The starting design is a 90-residue helical minibinder directed at a flavodoxin family protein from an Anaerolineae bacterium.

Target sequence: MKTLVIYDTQFGNTERIAQAVAKALATSGQSRAERVASGNRPQLEGVDLLIVGSPTVGWRQTPAMRSLLQGLAPGSLRGLAAASFDTCMRLPGFLRGSAAKPMAAQLEAAGAILLAQPQTFWVKGRQGPLEAGEVERAATWADTLARAWKASHPESA

Starting binder sequence: DALYDFFRYTERYMRRVFRRRAGELSPAQRERFAELREERAEGLLDNLLENREEFDRAPLSREIYRQAERVVDDNADYAIGRLRELAAAQ

Here is the predicted structure of the unmutated complex.
Amino acid sequence: MKTLVIYDTQFGNTERIAQAVAKALATSGQSRAERVASGNRPQLEGVDLLIVGSPTVGWRQTPAMRSLLQGLAPGSLRGLAAASFDTCMRLPGFLRGSAAKPMAAQLEAAGAILLAQPQTFWVKGRQGPLEAGEVERAATWADTLARAWKASHPESA
Amino acid sequence: DALYDFFRYTERYMRRVFRRRAGELSPAQRERFAELREERAEGLLDNLLENREEFDRAPLSREIYRQAERVVDDNADYAIGRLRELAAAQ
């Protein structure tokens, strides 16, 4: 199972989650995390699982992540297993918003198959740090994605 | 409608913060900064409407207004940081 994690980050919190996810999935095949770059298209050849991550800023994903996902041709992710996560402060939903939910919708609109519900990891403040245990929780979440992928691909071990 | 009153309060605070902080940016960056503020205001309203039932049930305490102001401050910090990253990449 080849995994690509694409993320944006401002203060490193989302990067730490992305790296923990990629590390956990390295036991199931090639896995890497890369930060979104302006104007670049992701290299998806051979990717079995695409994971996208963003801090929730301005109630949604960062403009860089939104632009990346909007730039995907319709149907370009057809059949690709995918998942999304965000990092945010604990706030009421009407103040917090979500990056993970709209990114999941963008992935589905491009034809991807979501392996899990959008996932949130908590930070104590905008600059961090992550709440205790969140890096471990990210690794556990990644393991659930690997199991879900194998369940839907029993012949691809 | 309390939701639109809350939106107007928060948007007004956002306009004040973004106007005040525009001085930290070059004239070329200020136009993009204003565009980012408009995008954030649209996101605020969209998110309030998406969470309308939660909003209607929430006690709109002083703490909730303080949290809204903190979210706006964080949005301004992000926008400035992004514009500075783009300038450094050129």
């Amino acid at each position: 199972m080849k995994t690509l994690v694409i993320y944006d980050t401002q203060f490193g919190n989302t990067e730490r989650i992305a790296q923990a996810v990629a590390k956990a999935l390295a036991t199931s095949g090639q896995s890497r995390a890369e930060r979104v770059a302006s104007g670049n298209r992701p290299q998806l050849e051979g990717v079995d699982l695409l994971i996208v991550g963003s801090p929730t800023v301005g109630w949604r994903q960062t403009p860089a992540m939104r632009s990346l996902l909007q730039g995907l041709a319709p149907g370009s992710l057809r059949g690709l297993a995918a998942a999304s996560f965000d990092t945010c402060m604990r706030l009421p939903g009407f103040l917090r918003g979500s990056a993970a939910k709209p990114m999941a919708a963008q992935l589905e609109a491009a034809g991807a198959i979501l392996l899990a519900q959008p996932q949130t990891f908590w930070v104590k403040g905008r600059q961090g740090p992550l709440e205790a245990g969140e890096v471990e929780r990210a690794a556990t979440w990644a393991d659930t994605l690997a199991r879900a992928w194998k369940a839907s691909h029993p012949e691809s071990a | 409608d309390a939701l639109y009153d809350f939106f107007r309060y928060t948007e007004r605070y956002m306009r004040r913060v973004f106007r005040r902080r525009a001085g930290e940016l070059s004239p070329a960056q200020r136009e993009r900064f204003a565009e980012l503020r408009e995008e954030r205001a649209e996101g605020l309203l969209d998110n309030l409407l998406e969470n309308r039932e939660e909003f209607d049930r929430a006690p709109l305490s002083r703490e909730i207004y303080r949290q809204a102001e903190r979210v706006v401050d964080d949005n301004a910090d992000y926008a400035i940081g992004r514009l500075r990253e783009l300038a450094a990449a050129q």

All structures and binding outcomes described here are computed, not measured. The binder lies mainly across target loops. Its M14, L44 and V71 meet target W59, while residues from all its helices gather around target F94. In helix 2, binder N47 hydrogen-bonds to target R60 and the backbone of G93 and F94, and binder E54 bonds to the same backbone stretch. Salt bridges join binder E50 to target R60, and binder D74 and D77 to target R126.

## Variant 1: A58E

With A58E on the binder, predicted binding is level with the running best, here the starting design. This loop position touches target F94 as either alanine or glutamate, suggesting room for a longer, charged side chain. The substitution is not kept.

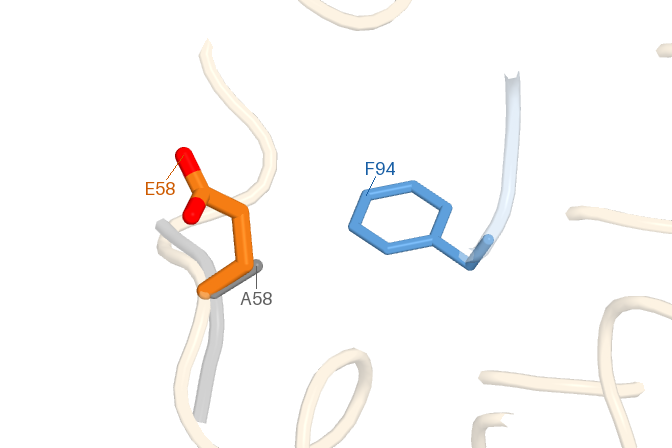
A58E beside target F94, with the old side chain in gray, the new in orange and target residues in blue. In every panel, a dashed line is a polar contact in that particular model; a bond that most other predictions lack is treated as absent in the text.

## Variant 2: L48T+N51K

Here L48T+N51K is examined, and predicted binding is diminished. Both helix 2 positions originally rest against target F94. Threonine loses that contact, and lysine instead hydrogen-bonds to the backbone of target G93 and R96. The new bonds apparently cannot repay the uncovering of the aromatic ring, and the pair is dropped.

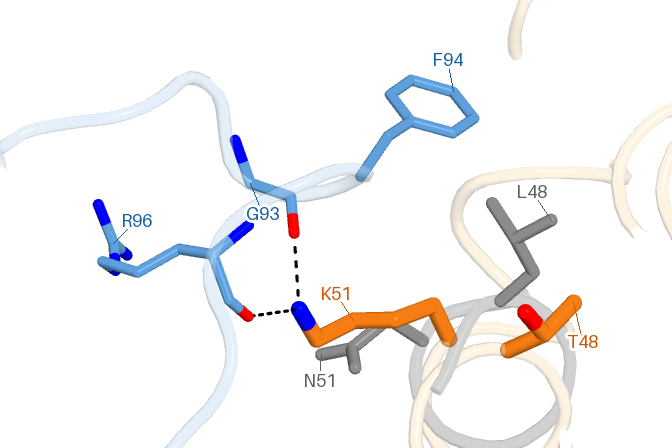
L48T+N51K with target G93, F94 and R96.

## Variant 3: I64T

The I64T binder is predicted to bind more tightly and becomes the running best. In helix 3, the smaller, more polar threonine touches target F94 as isoleucine did. Binder Q67 shifts from target L91 to L95, and binder L36 reaches target P63. A slight reseating may be responsible, since the local contact alone does not explain the gain.

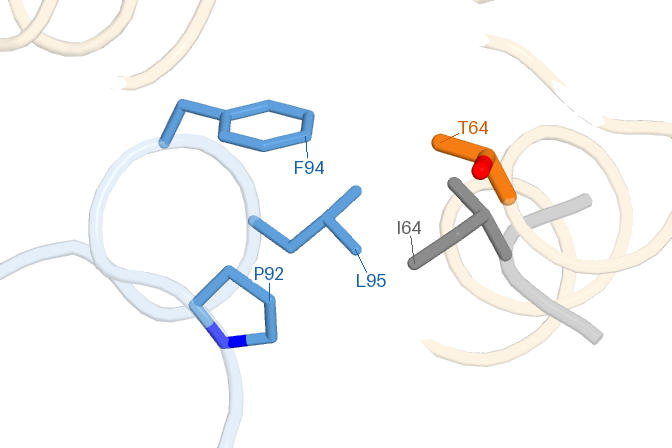
I64T with target P92, F94 and L95.

## Variant 4: L36K+A58L

L36K+A58L leaves predicted binding about level with the running best. Lysine in helix 2 gives up leucine's contact with target P63, and the new loop leucine only grazes target P92 and F94. Neither site seems decisive, although opposing effects could cancel. The pair is not retained.

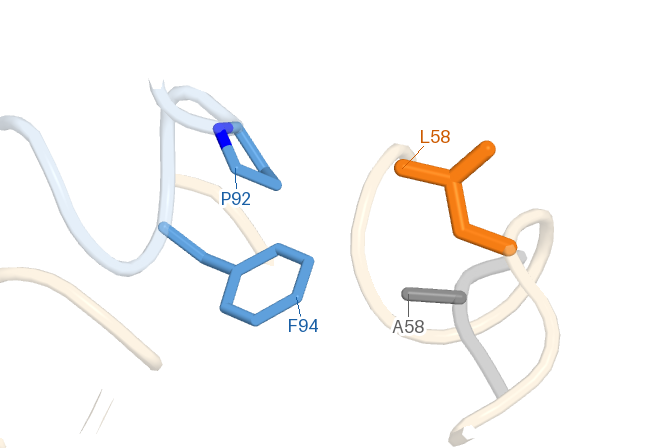
A58L with target P92 and F94.

## Variant 5: D46W+N75Q

The next variant, D46W+N75Q, lowers predicted binding and is discarded. In helix 2, tryptophan loses aspartate's marginal contact with target R60. In helix 3, the longer glutamine meets target W59 instead of G58, while binder M14 loses W59 and binder E39 its salt bridge to target R66. Added bulk may disturb the fit, through either substitution.

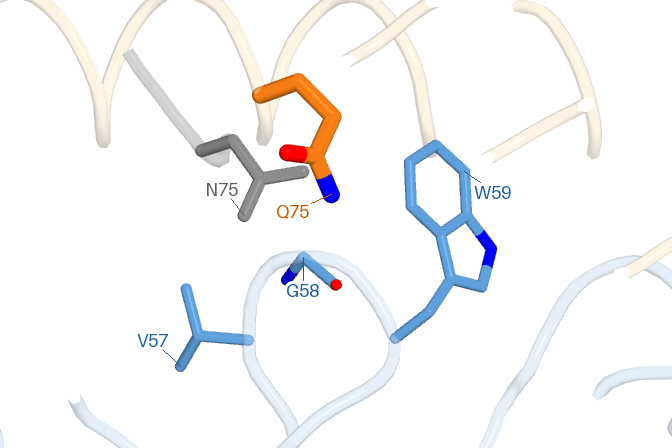
N75Q with target V57, G58 and W59.

## Variant 6: R40L+N47F

Carrying R40L+N47F, the binder is expected to bind more loosely, so the running best stands. Leucine touches target G58 and W59 but loses arginine's hydrogen bond to the target V57 backbone. Phenylalanine spreads over target W59, F94, L95 and G97, yet cannot reproduce asparagine's hydrogen bonds. Nonpolar contact seems a poor exchange for these polar links.

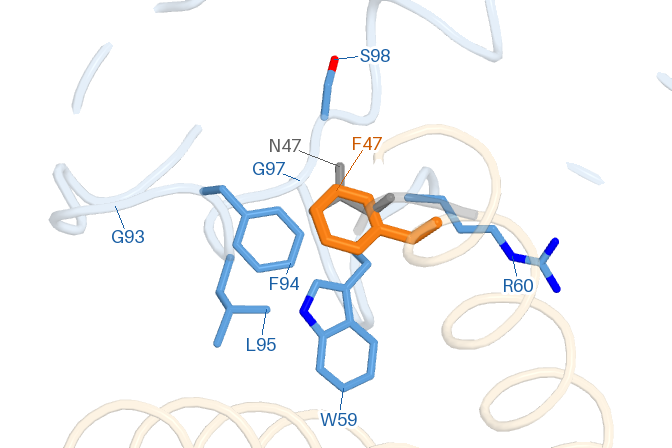
N47F among target W59, R60, G93, F94, L95 and G97.

## Variant 7: G43A+N75S

G43A+N75S raises predicted binding, and both substitutions are carried forward. Where glycine barely reached target W59 and R60, alanine rests against R60, and it may also stabilize helix 2. Serine draws back from target G58, only brushing it and V57. A short side chain at binder position 75 would be consistent with variant 5, but neither substitution is isolated.

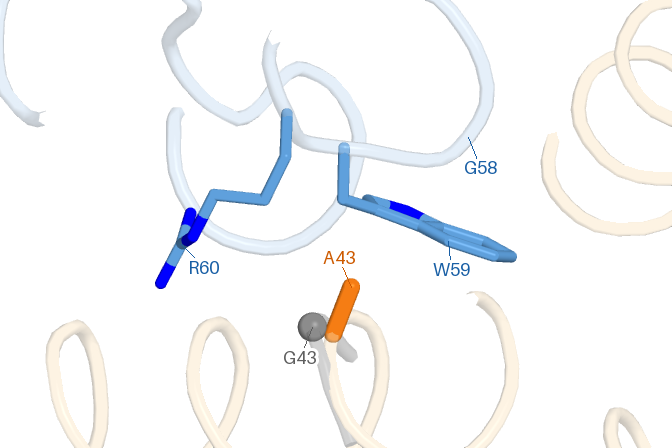
G43A with target G58, W59 and R60.

## Variant 8: R40A+Y78V

Here R40A+Y78V is examined. Predicted binding is essentially unaffected, and the pair is not kept. Alanine forfeits arginine's hydrogen bonds to the backbone of target V57 and Q61. Valine loses tyrosine's bond to target D8 but still touches Q10, V57, T62 and P63. These bonds appear dispensable, which shifts suspicion in variant 6 toward N47F.

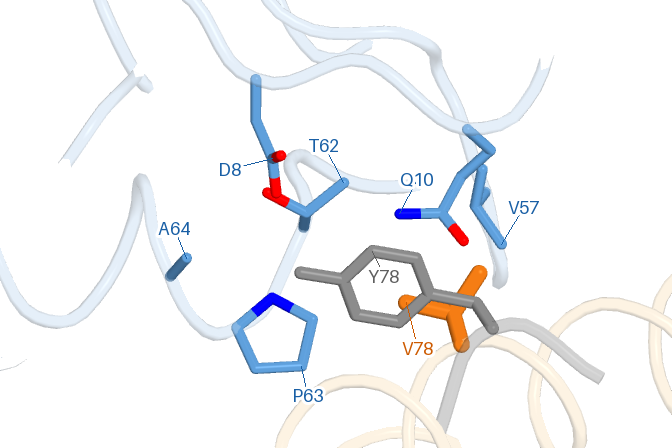
Y78V with target D8, Q10, V57, T62 and P63.

## Variant 9: T10V+A58G

The T10V+A58G binder is predicted to bind more weakly and is set aside. In helix 1, valine only skims target W59, which threonine contacted. Glycine removes the loop's contact with target F94 at position 58 and probably adds flexibility. Either change could account for the decline.

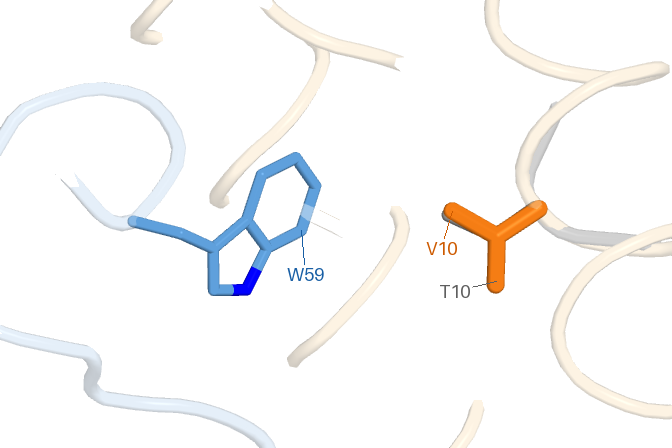
T10V beside target W59.

## Variant 10: F6Y

With F6Y, predicted binding stays near that of the running best, which is retained. The helix 1 ring moves from target L95 to F94, and binder V72 gains contact with target W59. Exchanging one hydrophobic neighbor for another seems to cost little, even with the added hydroxyl.

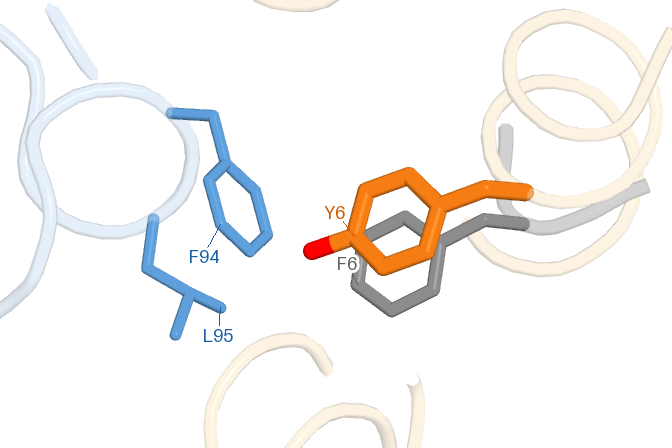
F6Y with target F94 and L95.

## Variant 11: E54Y+Q67V

When E54Y+Q67V is introduced, predicted binding is diminished, and the pair is dropped. Valine preserves glutamine's contacts with target L91 and L95. Tyrosine still touches target F94 but loses glutamate's contact with P92 and its hydrogen bonds to the G93 and F94 backbone. Those losses are the likelier cause, although binder T10 and M14 also leave target W59.

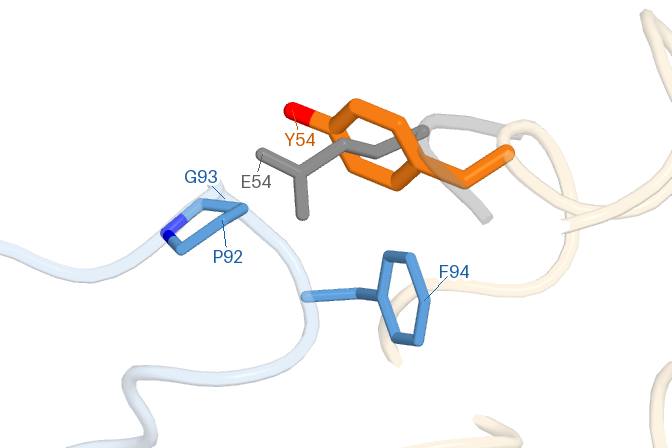
E54Y with target P92, G93 and F94.

## Variant 12: D74G+R82Y

The binder bearing D74G+R82Y is predicted to bind more tightly and becomes the running best. Both positions lie in helix 3. Glycine surrenders aspartate's salt bridge to target R126. Tyrosine replaces an arginine that sat near the like-charged target R35, and lies against target P63 and A64. Relieved repulsion and new nonpolar contact plausibly outweigh the lost bridge, though the individual effects are unresolved.

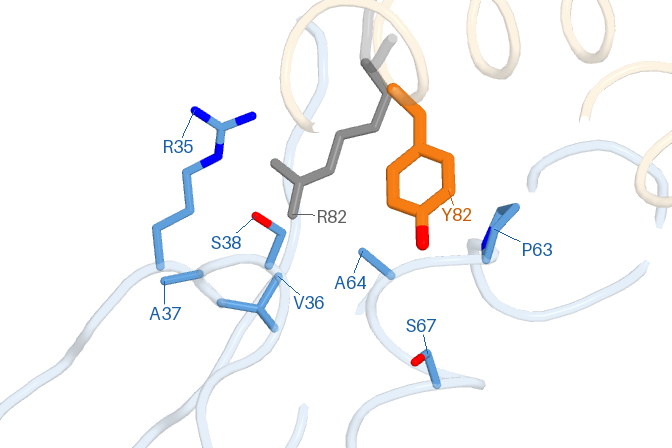
R82Y with target R35, P63 and A64.

## Variant 13: N47D+N51I

N47D+N51I sends predicted binding far below the running best and is discarded. The asparagines had sat against target G93 and F94, but the variant yields no reliable bound arrangement, so its contacts cannot be read. Aspartate lacks asparagine's side-chain hydrogen-bond donor, and branched isoleucine might crowd the target loop; both explanations are conjectural.

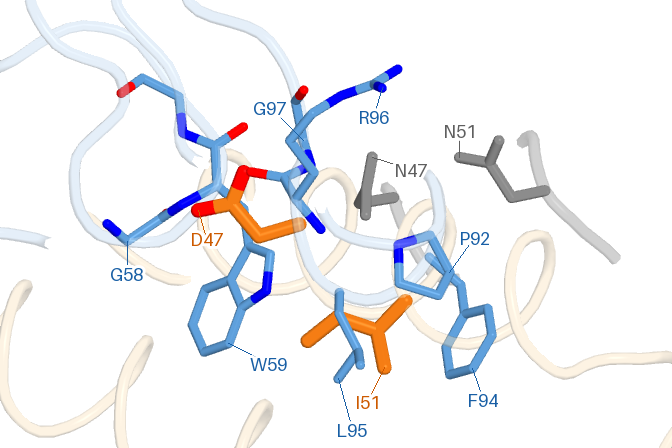
N47D+N51I laid onto the earlier design's pose, near target W59, R60, P92 and F94.

## Variant 14: F6Y+N47Y

Here F6Y+N47Y is examined. Predicted binding falls sharply, and the running best stands. Binder Y6 touches target F94 as well as L95. Binder Y47 bonds to the backbone of target G93 and G97 but loses asparagine's bonds to R60 and F94, while binder N51 loses target G93 and F94. Since F6Y alone was neutral on an earlier design, the bulky Y47 is the probable cause.

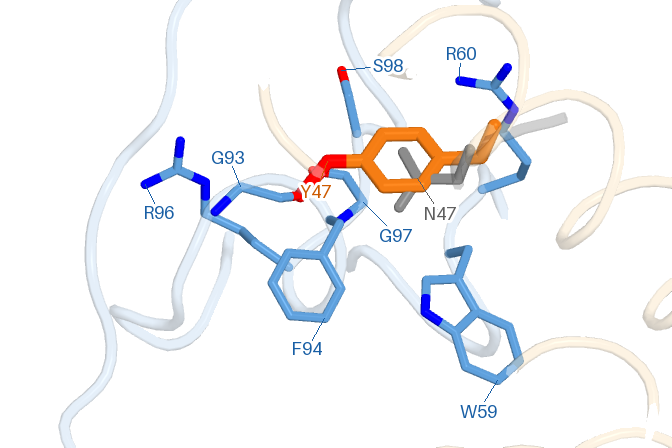
N47Y among target W59, R60, G93, F94 and G97.

## Variant 15: L44Y+E50D

With L44Y+E50D in helix 2, the binder is expected to bind more loosely, and neither substitution is kept. Tyrosine still meets target W59, and the shorter aspartate still forms a salt bridge with target R60. Binder R40 now approaches the like-charged target R66, which may contribute, but the preserved contacts offer no clear explanation.

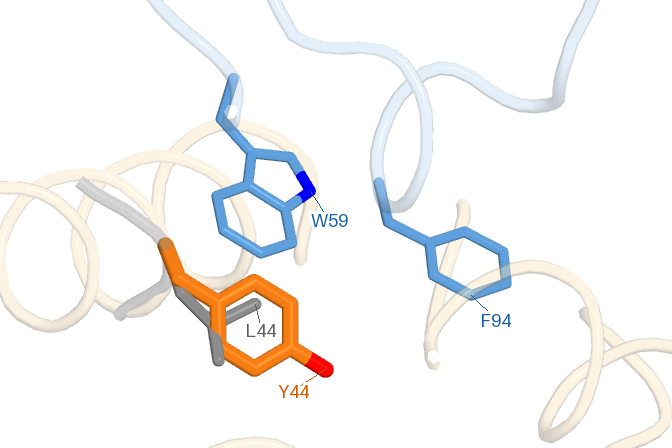
L44Y with target W59 and F94.

## Variant 16: T10V+L44M

T10V+L44M leaves predicted binding about level and is not adopted. Flexible, nonpolar methionine maintains leucine's contact with target W59, while valine again only brushes that ring. This tolerance suggests that A58G was the more damaging substitution in variant 9.

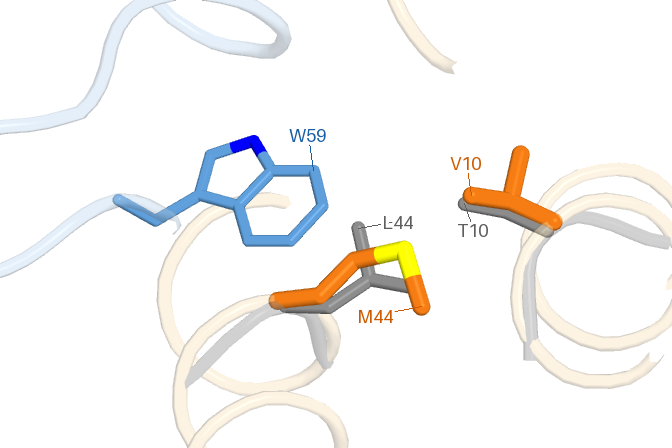
T10V+L44M beside target W59.

## Variant 17: A43F+L48M

The next pair, A43F+L48M, has little effect on predicted binding and is not retained. Phenylalanine keeps alanine's contact with target R60 and extends to R66, whereas methionine touches target F94 more lightly than leucine did. Position 43 evidently has room for a ring, although a gain there could mask a loss at 48.

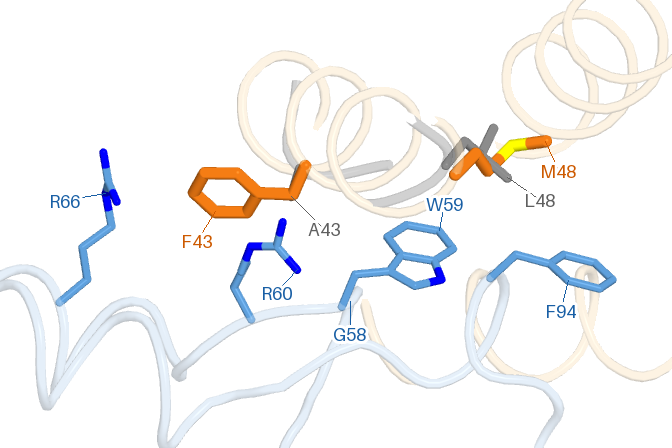
A43F+L48M with target R60, R66 and F94.

## Variant 18: E54Y

With E54Y alone, the binder is predicted to bind more weakly, so the running best stands. Tyrosine again touches target F94 while losing P92 and glutamate's backbone hydrogen bonds, and binder A58 also leaves F94. This substitution is therefore unfavorable without Q67V, probably because a ring cannot replace the carboxylate's grip on the loop backbone.

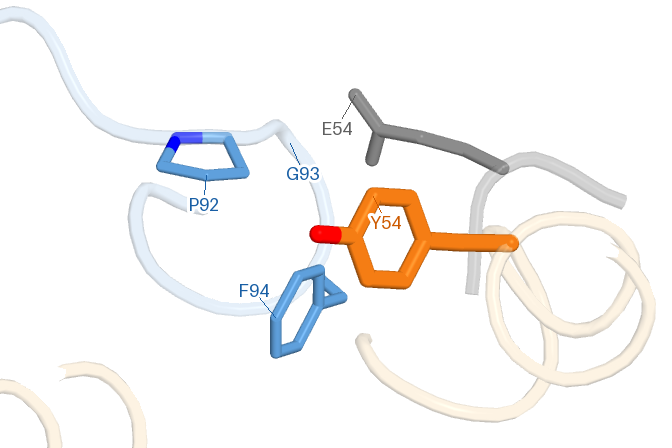
E54Y with target P92, G93 and F94.

## The final design and the target's preferences

The best design overall is variant 12, carrying G43A+I64T+D74G+N75S+R82Y. Its predicted binding is far better than the starting design's, and its interface is modelled with confidence.

Final binder sequence: DALYDFFRYTERYMRRVFRRRAGELSPAQRERFAELREERAEALLDNLLENREEFDRAPLSRETYRQAERVVDGSADYAIGYLRELAAAQ

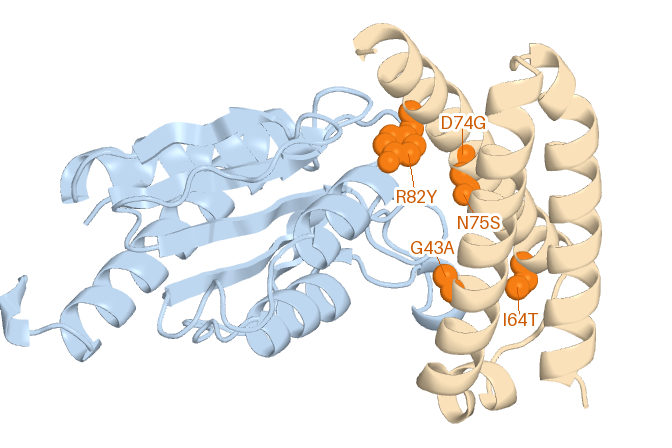
The final complex, with the target in pale blue, the binder in pale orange and side chains that differ from the start as orange spheres.

The predictions favor a binder that combines specific hydrogen bonds to the backbone of target G93 and F94 with close cover of target F94 and W59. Asparagine at binder position 47 and glutamate at 54 supply those bonds, and every variant replacing either fares worse, as does each that replaces the neighboring N51. Around the target's rings, the predictions favor leucine or methionine at binder positions 44 and 48, threonine over isoleucine at 64, and a residue other than glycine at 58.

On evidence from paired substitutions, they also favor alanine over glycine at 43, a short side chain at 75, retention of E50 opposite target R60, and tyrosine at 82 against target P63 and A64. Binder positions 6, 10, 40 and 78 appear more forgiving, and the salt bridge from 74 can be spared. The features to avoid are aromatic rings at 47 and 54, exposure of target F94 and, more tentatively, positive charge near target R35.